Mutating an antibody Fv against an archaeal RNA polymerase

Target, DNA-directed RNA polymerase from Thermoproteota (possibly a single domain): MPNMKQYTERDYIDEKLLMAVDKAAEILAEHISEWSDTIDAYWLLRRHEDEVGIPVTYDIVEQAVEKVRKTLESTDHSVSQVKV

Starting Fv, heavy and light variable domains: VH: QVQLLESGGKLVKPGGSLRLSCAASGFTFSNYYMIWIRQAPGKGLEWISYISSNGRIIIYADSLMGRFTISRDNAKNSLYLQMNSLRTEDTAVYYCARADFEMNPNGFLYLYLEHWGQGTLVTVSS VL: DIVMTQSPLSLPVTPGEPASISCRSSQSYVGYEGYASAEWYLQKPGQSPQLLIYLTSNRASGVPDRFSGSGSGTDFTLKISRVEAEDAGVYYCMQDFKSTITFGGGTKVEIK

The site centered on a helical stretch of the target that presented hydrophobic Ile39, Tyr42, Trp43 and Leu44 among charged Asp40, Arg46, Arg47, Glu49 and Asp50. The loop from Ile32 to Ser36 flanked one end, and Pro55 through Tyr58 flanked the other. All structures and binding effects were computed, and none was tested experimentally.

Binder residues are labeled heavy or light and numbered sequentially along each chain, not by an antibody scheme. All other residues belong to the target. Each candidate was made from and compared with the template, the best design up to that point.

Candidate 1. Changing heavy glycine 107 to glutamate, in CDR-H3, left the predicted hold on the target neither tighter nor looser. The backbone hydrogen bond to the backbone of target Tyr58 survived, as it needed no particular side chain. The glutamate added a bond to the Asp59 backbone but sat near that residue's negative charge, and heavy Leu109 lost contact with Tyr58. These effects may have canceled, and the glycine stayed.

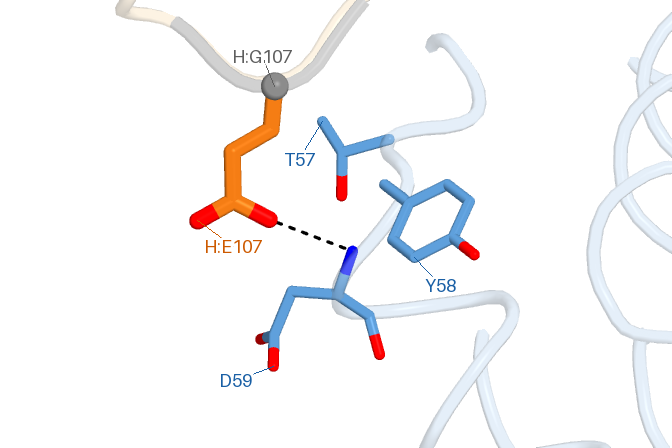
Heavy glycine 107 to glutamate beside target Thr57, Tyr58 and Asp59, with the old side chain gray, the new one orange and target residues blue. Dashes in these pictures mark polar contacts in a single prediction; the discussion ignores those that don't recur across predictions.

Candidate 2. For heavy asparagine 54 to phenylalanine, light tyrosine 32 to glutamine and light serine 99 to arginine, the predicted outcome was a loss of affinity. In CDR-L3, light Ser99 had hydrogen-bonded to the backbone of target Trp43 and Arg47; arginine gave up those bonds and put a positive charge beside Arg47. Light Gln32, in CDR-L1, lost the tyrosine's packing on Pro55, while heavy Phe54, in CDR-H2, only grazed Ser36. No single mutation could be blamed, and none was kept.

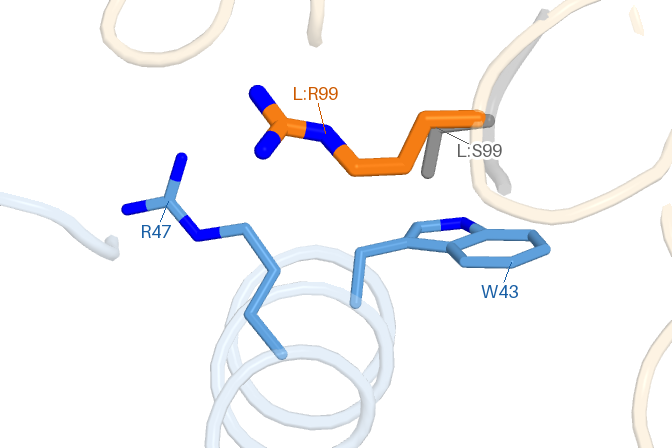
Light serine 99 to arginine near target Trp43 and Arg47, with the old binder superimposed on the new pose.

Candidate 3. Light tyrosine 35 to glutamate, in CDR-L1, had a neutral influence on modeled binding. The tyrosine had lain against target Arg46 and hydrogen-bonded to it, whereas glutamate formed no salt bridge there and merely brushed Pro55. Light Tyr29 also lost packing on Glu49 and Pro55. The contacts did not explain why these losses cost so little. The template was unchanged.

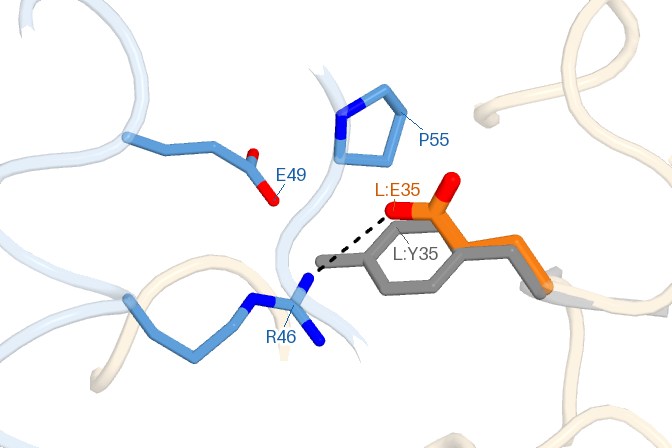
Light tyrosine 35 to glutamate near target Arg46, Glu49 and Pro55.

Candidate 4. Changing heavy phenylalanine 108 to tyrosine, in CDR-H3, tightened the predicted hold. Both rings rested on target Pro55, Val56 and Thr57, and the added hydroxyl showed no hydrogen bond of its own. Elsewhere, the light Asp96 backbone gained a bond to Arg46 and heavy Leu109 lost contact with Tyr58. Tyrosine may have suited a partly exposed loop surface, although the contacts gave no clear cause. This candidate became the template.

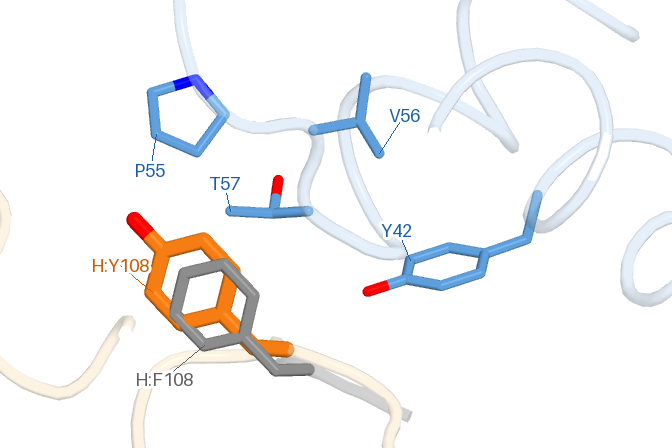
Heavy phenylalanine 108 to tyrosine with target Tyr42, Pro55, Val56 and Thr57.

Candidate 5. For heavy tyrosine 33 to glutamate, in CDR-H1, the predicted outcome was a large loss of affinity. Tyrosine had done two jobs, covering target Ile39 and Trp43 and hydrogen-bonding to Asp40. Glutamate did neither and placed a negative charge near Asp40, which probably compounded the damage. New contacts from heavy Tyr50 to Trp43 and from heavy Asn54 to Asp40 did not compensate, and the mutation was dropped.

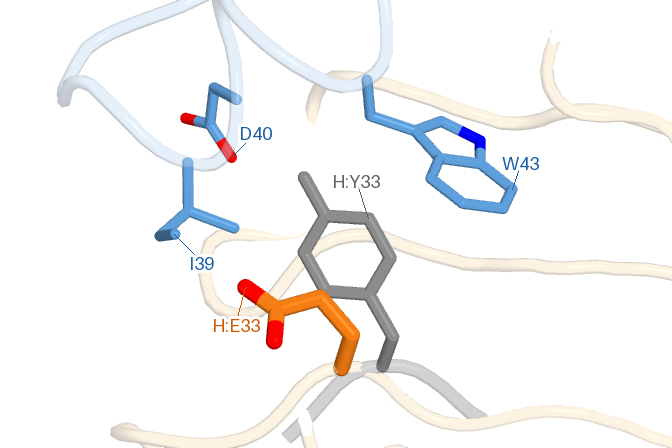
Heavy tyrosine 33 to glutamate near target Ile39, Asp40 and Trp43.

Candidate 6. Heavy tyrosine 33 to tryptophan disfavored binding in the model. Tryptophan preserved the packing on target Ile39 and Trp43 and a hydrogen bond to Asp40, which may be why it cost less than glutamate. Across the interface, however, light Tyr29 lost packing on Glu49 and Pro55, and light Tyr32 on Ile54. The larger ring may have shifted how the Fv sat, despite new contacts from heavy Tyr50 and Leu109. Tyrosine was retained.

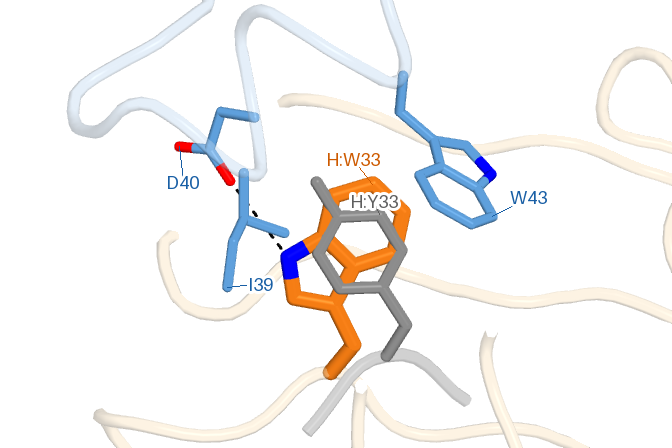
Heavy tyrosine 33 to tryptophan near target Ile39, Asp40 and Trp43.

Candidate 7. Combining heavy asparagine 54 to serine, heavy phenylalanine 101 to proline and light serine 99 to arginine made the predicted hold far looser. The complex could not be modeled reliably, so the new contacts were unknown. In the template, heavy Asn54 had bonded to target Ser36, heavy Phe101 in CDR-H3 had covered Ile39 and Trp43, and light Ser99 had bonded to the helix backbone. Proline could have distorted its loop and arginine could have repelled Arg47, but neither was tested alone. The set was discarded.

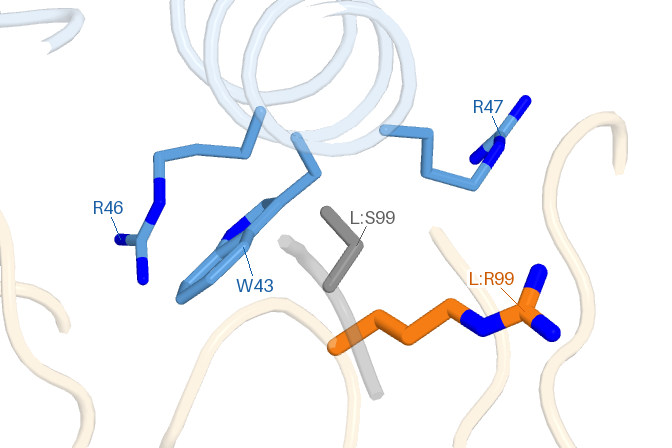
Light serine 99 to arginine near target Trp43, Arg46 and Arg47.

Candidate 8. For light lysine 98 to arginine, in CDR-L3, the predicted outcome was essentially no change in affinity. Lysine's salt bridge with target Asp50 gave way to simple packing, although the charge was conserved, and the light Asp96 backbone lost its bond to Arg46. The bridge therefore seemed to contribute little, as is common for ion pairs exposed to water. The template stood.

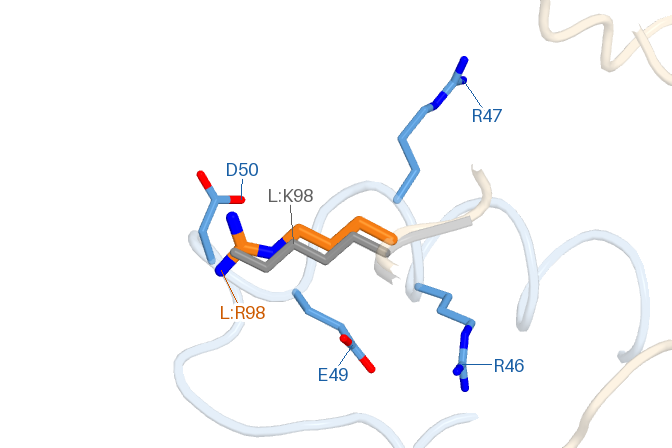
Light lysine 98 to arginine near target Arg46, Arg47, Glu49 and Asp50.

Candidate 9. Together, heavy isoleucine 59 to threonine, heavy glycine 107 to threonine and heavy leucine 109 to phenylalanine disfavored modeled binding. In CDR-H2, the smaller heavy Thr59 all but lost the packing on target Arg47. Heavy Thr107 and Phe109 kept their backbone bonds to Tyr58 and Tyr42, but the phenylalanine traded Trp43 for Thr38, Ile39 and Tyr58. Neighboring heavy Tyr108 came away from Pro55 and Val56, suggesting that CDR-H3 had shifted. The cost could not be apportioned, and all three were dropped.

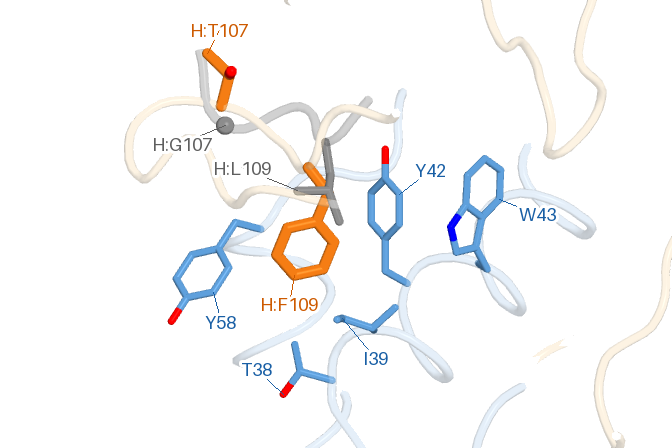
Heavy leucine 109 to phenylalanine and heavy glycine 107 to threonine with target Thr38, Ile39, Tyr42, Trp43 and Tyr58.

Candidate 10. Changing heavy isoleucine 57 to phenylalanine, in CDR-H2, gave a tighter predicted hold. In the template, isoleucine had lain against acidic target Glu34 and Asp40. Phenylalanine instead reached Trp43 and Leu44, plausibly better partners for a nonpolar side chain. Heavy Asp62, in the framework, also gained a salt bridge with Arg47. This candidate became the template.

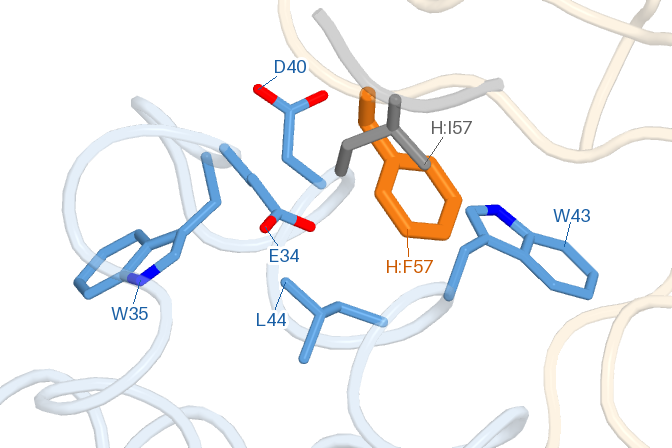
Heavy isoleucine 57 to phenylalanine with target Glu34, Trp35, Asp40, Trp43 and Leu44.

Candidate 11. For light lysine 98 to glutamine, the prediction was about the same affinity. The salt bridge with target Asp50 became a neutral hydrogen bond, with added packing on Glu49, while light Tyr32 lost contact with Ile54. A positive charge thus appeared unnecessary at this position. The mutation was not adopted from this candidate.

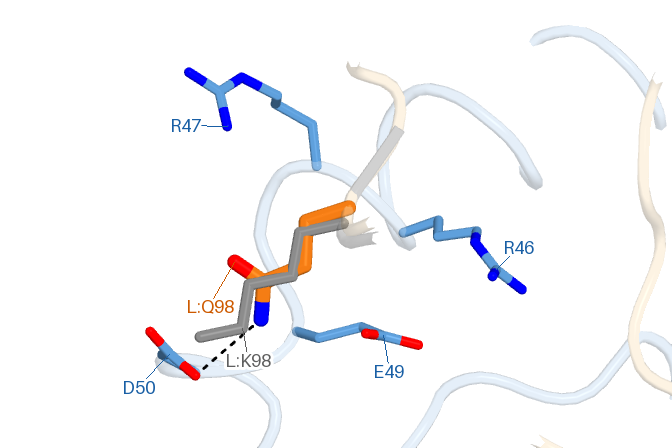
Light lysine 98 to glutamine near target Arg46, Arg47, Glu49 and Asp50.

Candidate 12. The combination of heavy asparagine 54 to aspartate, heavy phenylalanine 57 to leucine and light lysine 98 to glutamine favored binding in the model. Heavy Leu57 kept the packing on target Trp43 and Leu44, extended it to Asp40, and formed a backbone-to-backbone hydrogen bond with Glu34. Heavy Asp54 still bonded to Ser36, despite sitting near the like charge of Asp40, and heavy Arg56 gained a bond to Ser36 too. Light Gln98 made the same contacts as when it was neutral alone, so the gain probably came from CDR-H2, whose two mutations were not separated. All three entered the template.

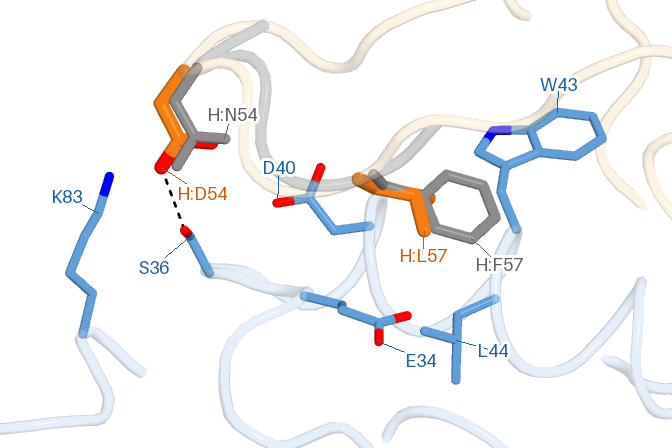
Heavy phenylalanine 57 to leucine and heavy asparagine 54 to aspartate with target Glu34, Ser36, Asp40, Trp43, Leu44 and Lys83.

Candidate 13. Changing heavy tyrosine 50 to glutamate, in CDR-H2, neither tightened nor loosened the predicted hold. Tyrosine had scarcely reached target Trp43, whereas glutamate packed against it and hydrogen-bonded to it. CDR-H3 gained contacts with Arg46 and Glu49, but heavy Tyr33 lost its bond to the Asp40 backbone, heavy Leu57 left Asp40, and heavy Leu109 left Trp43. This looked like an even exchange, and it was not kept.

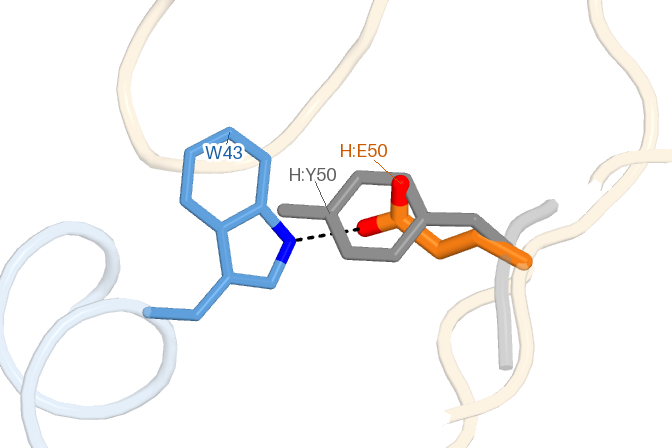
Heavy tyrosine 50 to glutamate beside target Trp43.

Candidate 14. For heavy leucine 109 to isoleucine, the predicted outcome was no appreciable change in affinity. Both isomers packed against target Tyr42, Trp43 and Tyr58 and made the backbone bond to Tyr42. This aromatic cluster seemed indifferent to where the side chain branched. Leucine remained.

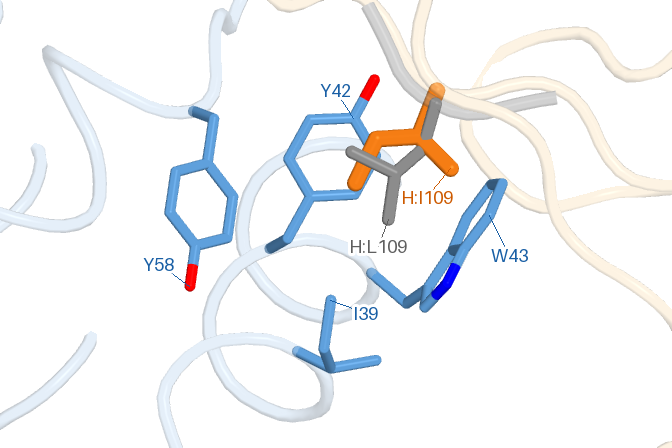
Heavy leucine 109 to isoleucine with target Ile39, Tyr42, Trp43 and Tyr58.

Candidate 15. Heavy phenylalanine 101 to leucine, heavy leucine 109 to methionine and heavy leucine 111 to isoleucine, all in CDR-H3, were jointly neutral for modeled binding. All three positions still touched target Trp43. Heavy Leu101 no longer reached Ile39, but the flexible heavy Met109 now did, perhaps preserving the overall hydrophobic cover. Light Thr100 gained packing on Arg47, while the light Asp96 backbone lost its bond to Arg46. The template was unchanged.

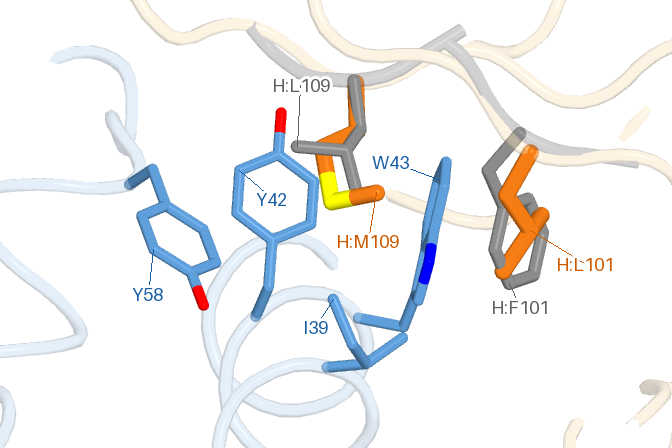
Heavy leucine 109 to methionine and heavy phenylalanine 101 to leucine with target Ile39, Tyr42, Trp43 and Tyr58.

Candidate 16. Changing heavy aspartate 54 to arginine left the predicted hold about the same. Arginine gave up the hydrogen bond to target Ser36 and relieved the like-charge pairing with Asp40, without forming a salt bridge. Light Ser99 gained packing on Trp43. Tolerance of a charge reversal suggested that the aspartate was not essential, pointing indirectly to heavy Leu57 for the gain in candidate 12. Aspartate stayed.

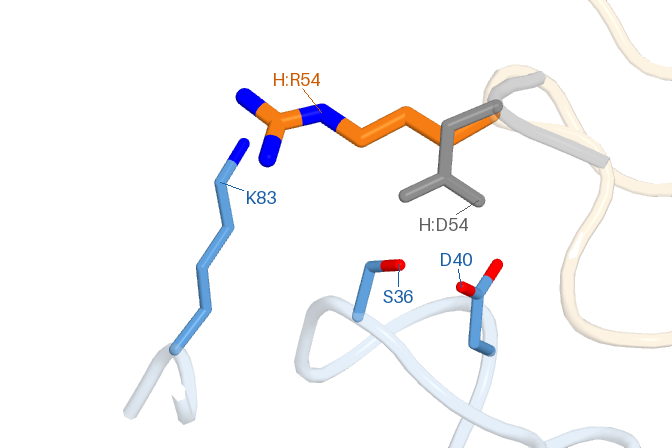
Heavy aspartate 54 to arginine near target Ser36, Asp40 and Lys83.

Candidate 17. For heavy leucine 109 to methionine, light glutamine 98 to leucine and light threonine 100 to serine, predicted affinity was essentially unchanged. Heavy Met109 again reached target Ile39 and added a backbone bond to Arg46. In CDR-L3, light Leu98 exchanged the Asp50 hydrogen bond for packing on Arg47, and light Ser100 bonded to Arg47, which threonine had only skimmed. Losses from light Tyr29 to Asp50 and from light Asp96 to Trp43 and Arg46 may have offset the gains. None was carried forward.

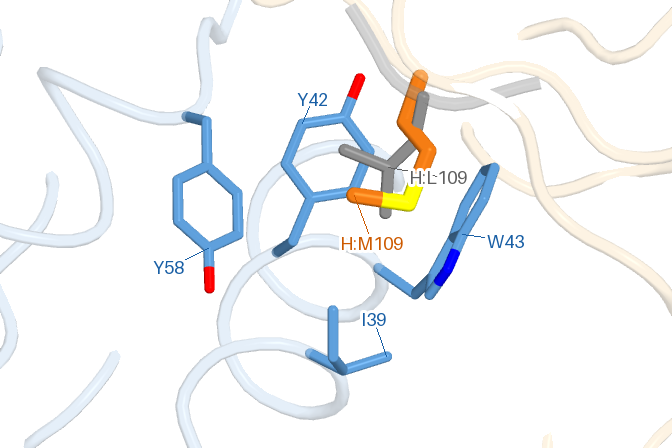
Heavy leucine 109 to methionine with target Ile39, Tyr42, Trp43 and Tyr58.

Candidate 18. Light tyrosine 35 to arginine had a neutral influence on predicted binding. In this template, the tyrosine had packed on target Arg46, Glu49 and Pro55 and hydrogen-bonded to Glu49. Arginine formed a salt bridge with Glu49 but lay against the like-charged Arg46, and light Tyr29 lost contacts with Glu49, Asp50 and Pro55. With glutamate also neutral earlier, this mixed-charge patch seemed to reward neither sign. The mutation was not kept.

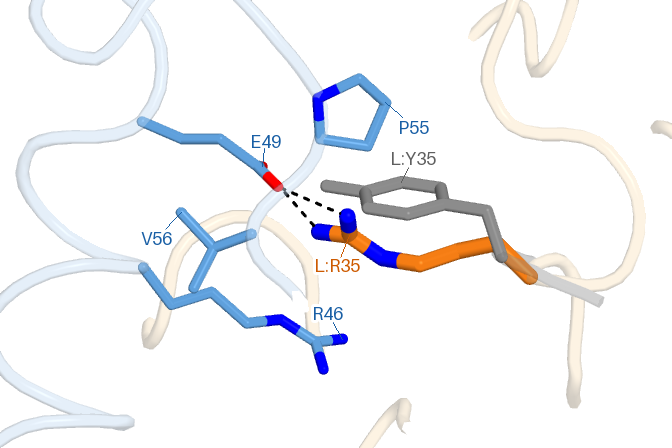
Light tyrosine 35 to arginine near target Arg46, Glu49, Pro55 and Val56.

Candidate 12 was the best design overall, with a confidently modeled interface and far better predicted binding than the start. Its net mutations were heavy asparagine 54 to aspartate, heavy isoleucine 57 to leucine, heavy phenylalanine 108 to tyrosine and light lysine 98 to glutamine.

Final Fv: VH: QVQLLESGGKLVKPGGSLRLSCAASGFTFSNYYMIWIRQAPGKGLEWISYISSDGRLIIYADSLMGRFTISRDNAKNSLYLQMNSLRTEDTAVYYCARADFEMNPNGYLYLYLEHWGQGTLVTVSS VL: DIVMTQSPLSLPVTPGEPASISCRSSQSYVGYEGYASAEWYLQKPGQSPQLLIYLTSNRASGVPDRFSGSGSGTDFTLKISRVEAEDAGVYYCMQDFQSTITFGGGTKVEIK

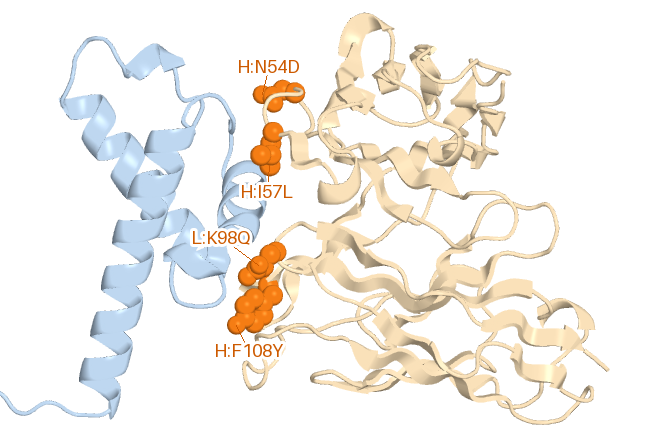
The whole final complex, with the target pale blue, the binder pale orange and side chains that differ from the start as orange spheres.

The predictions favored a binder that surrounded target Trp43 and its neighbors with fitted hydrophobic side chains. Heavy position 33 had the clearest requirement: tyrosine, covering Ile39 and Trp43 while bonding to Asp40. Heavy 57 did best reaching both Trp43 and Leu44, with phenylalanine or, in the best design, leucine. Heavy 108 favored tyrosine over phenylalanine on Pro55 through Thr57. Heavy 101, 109 and 111 completed the cover and tolerated conservative nonpolar swaps, while backbone bonds from heavy 107 and 109 tied CDR-H3 to Tyr58 and Tyr42.

At the polar edge, the best model kept a small serine at light 99 against the helix backbone, with light Asp96 and heavy Asp62 paired to Arg46 and Arg47. Light 35 and 98 and heavy 50 and 54 accepted changes of charge with little predicted effect.

The predictions argued against an acid or a bulkier ring at heavy 33. They also cautioned against arginine at light 99 beside target Arg47, proline at heavy 101, and threonines at heavy 59 and 107 paired with phenylalanine at heavy 109, although these were seen only in combinations.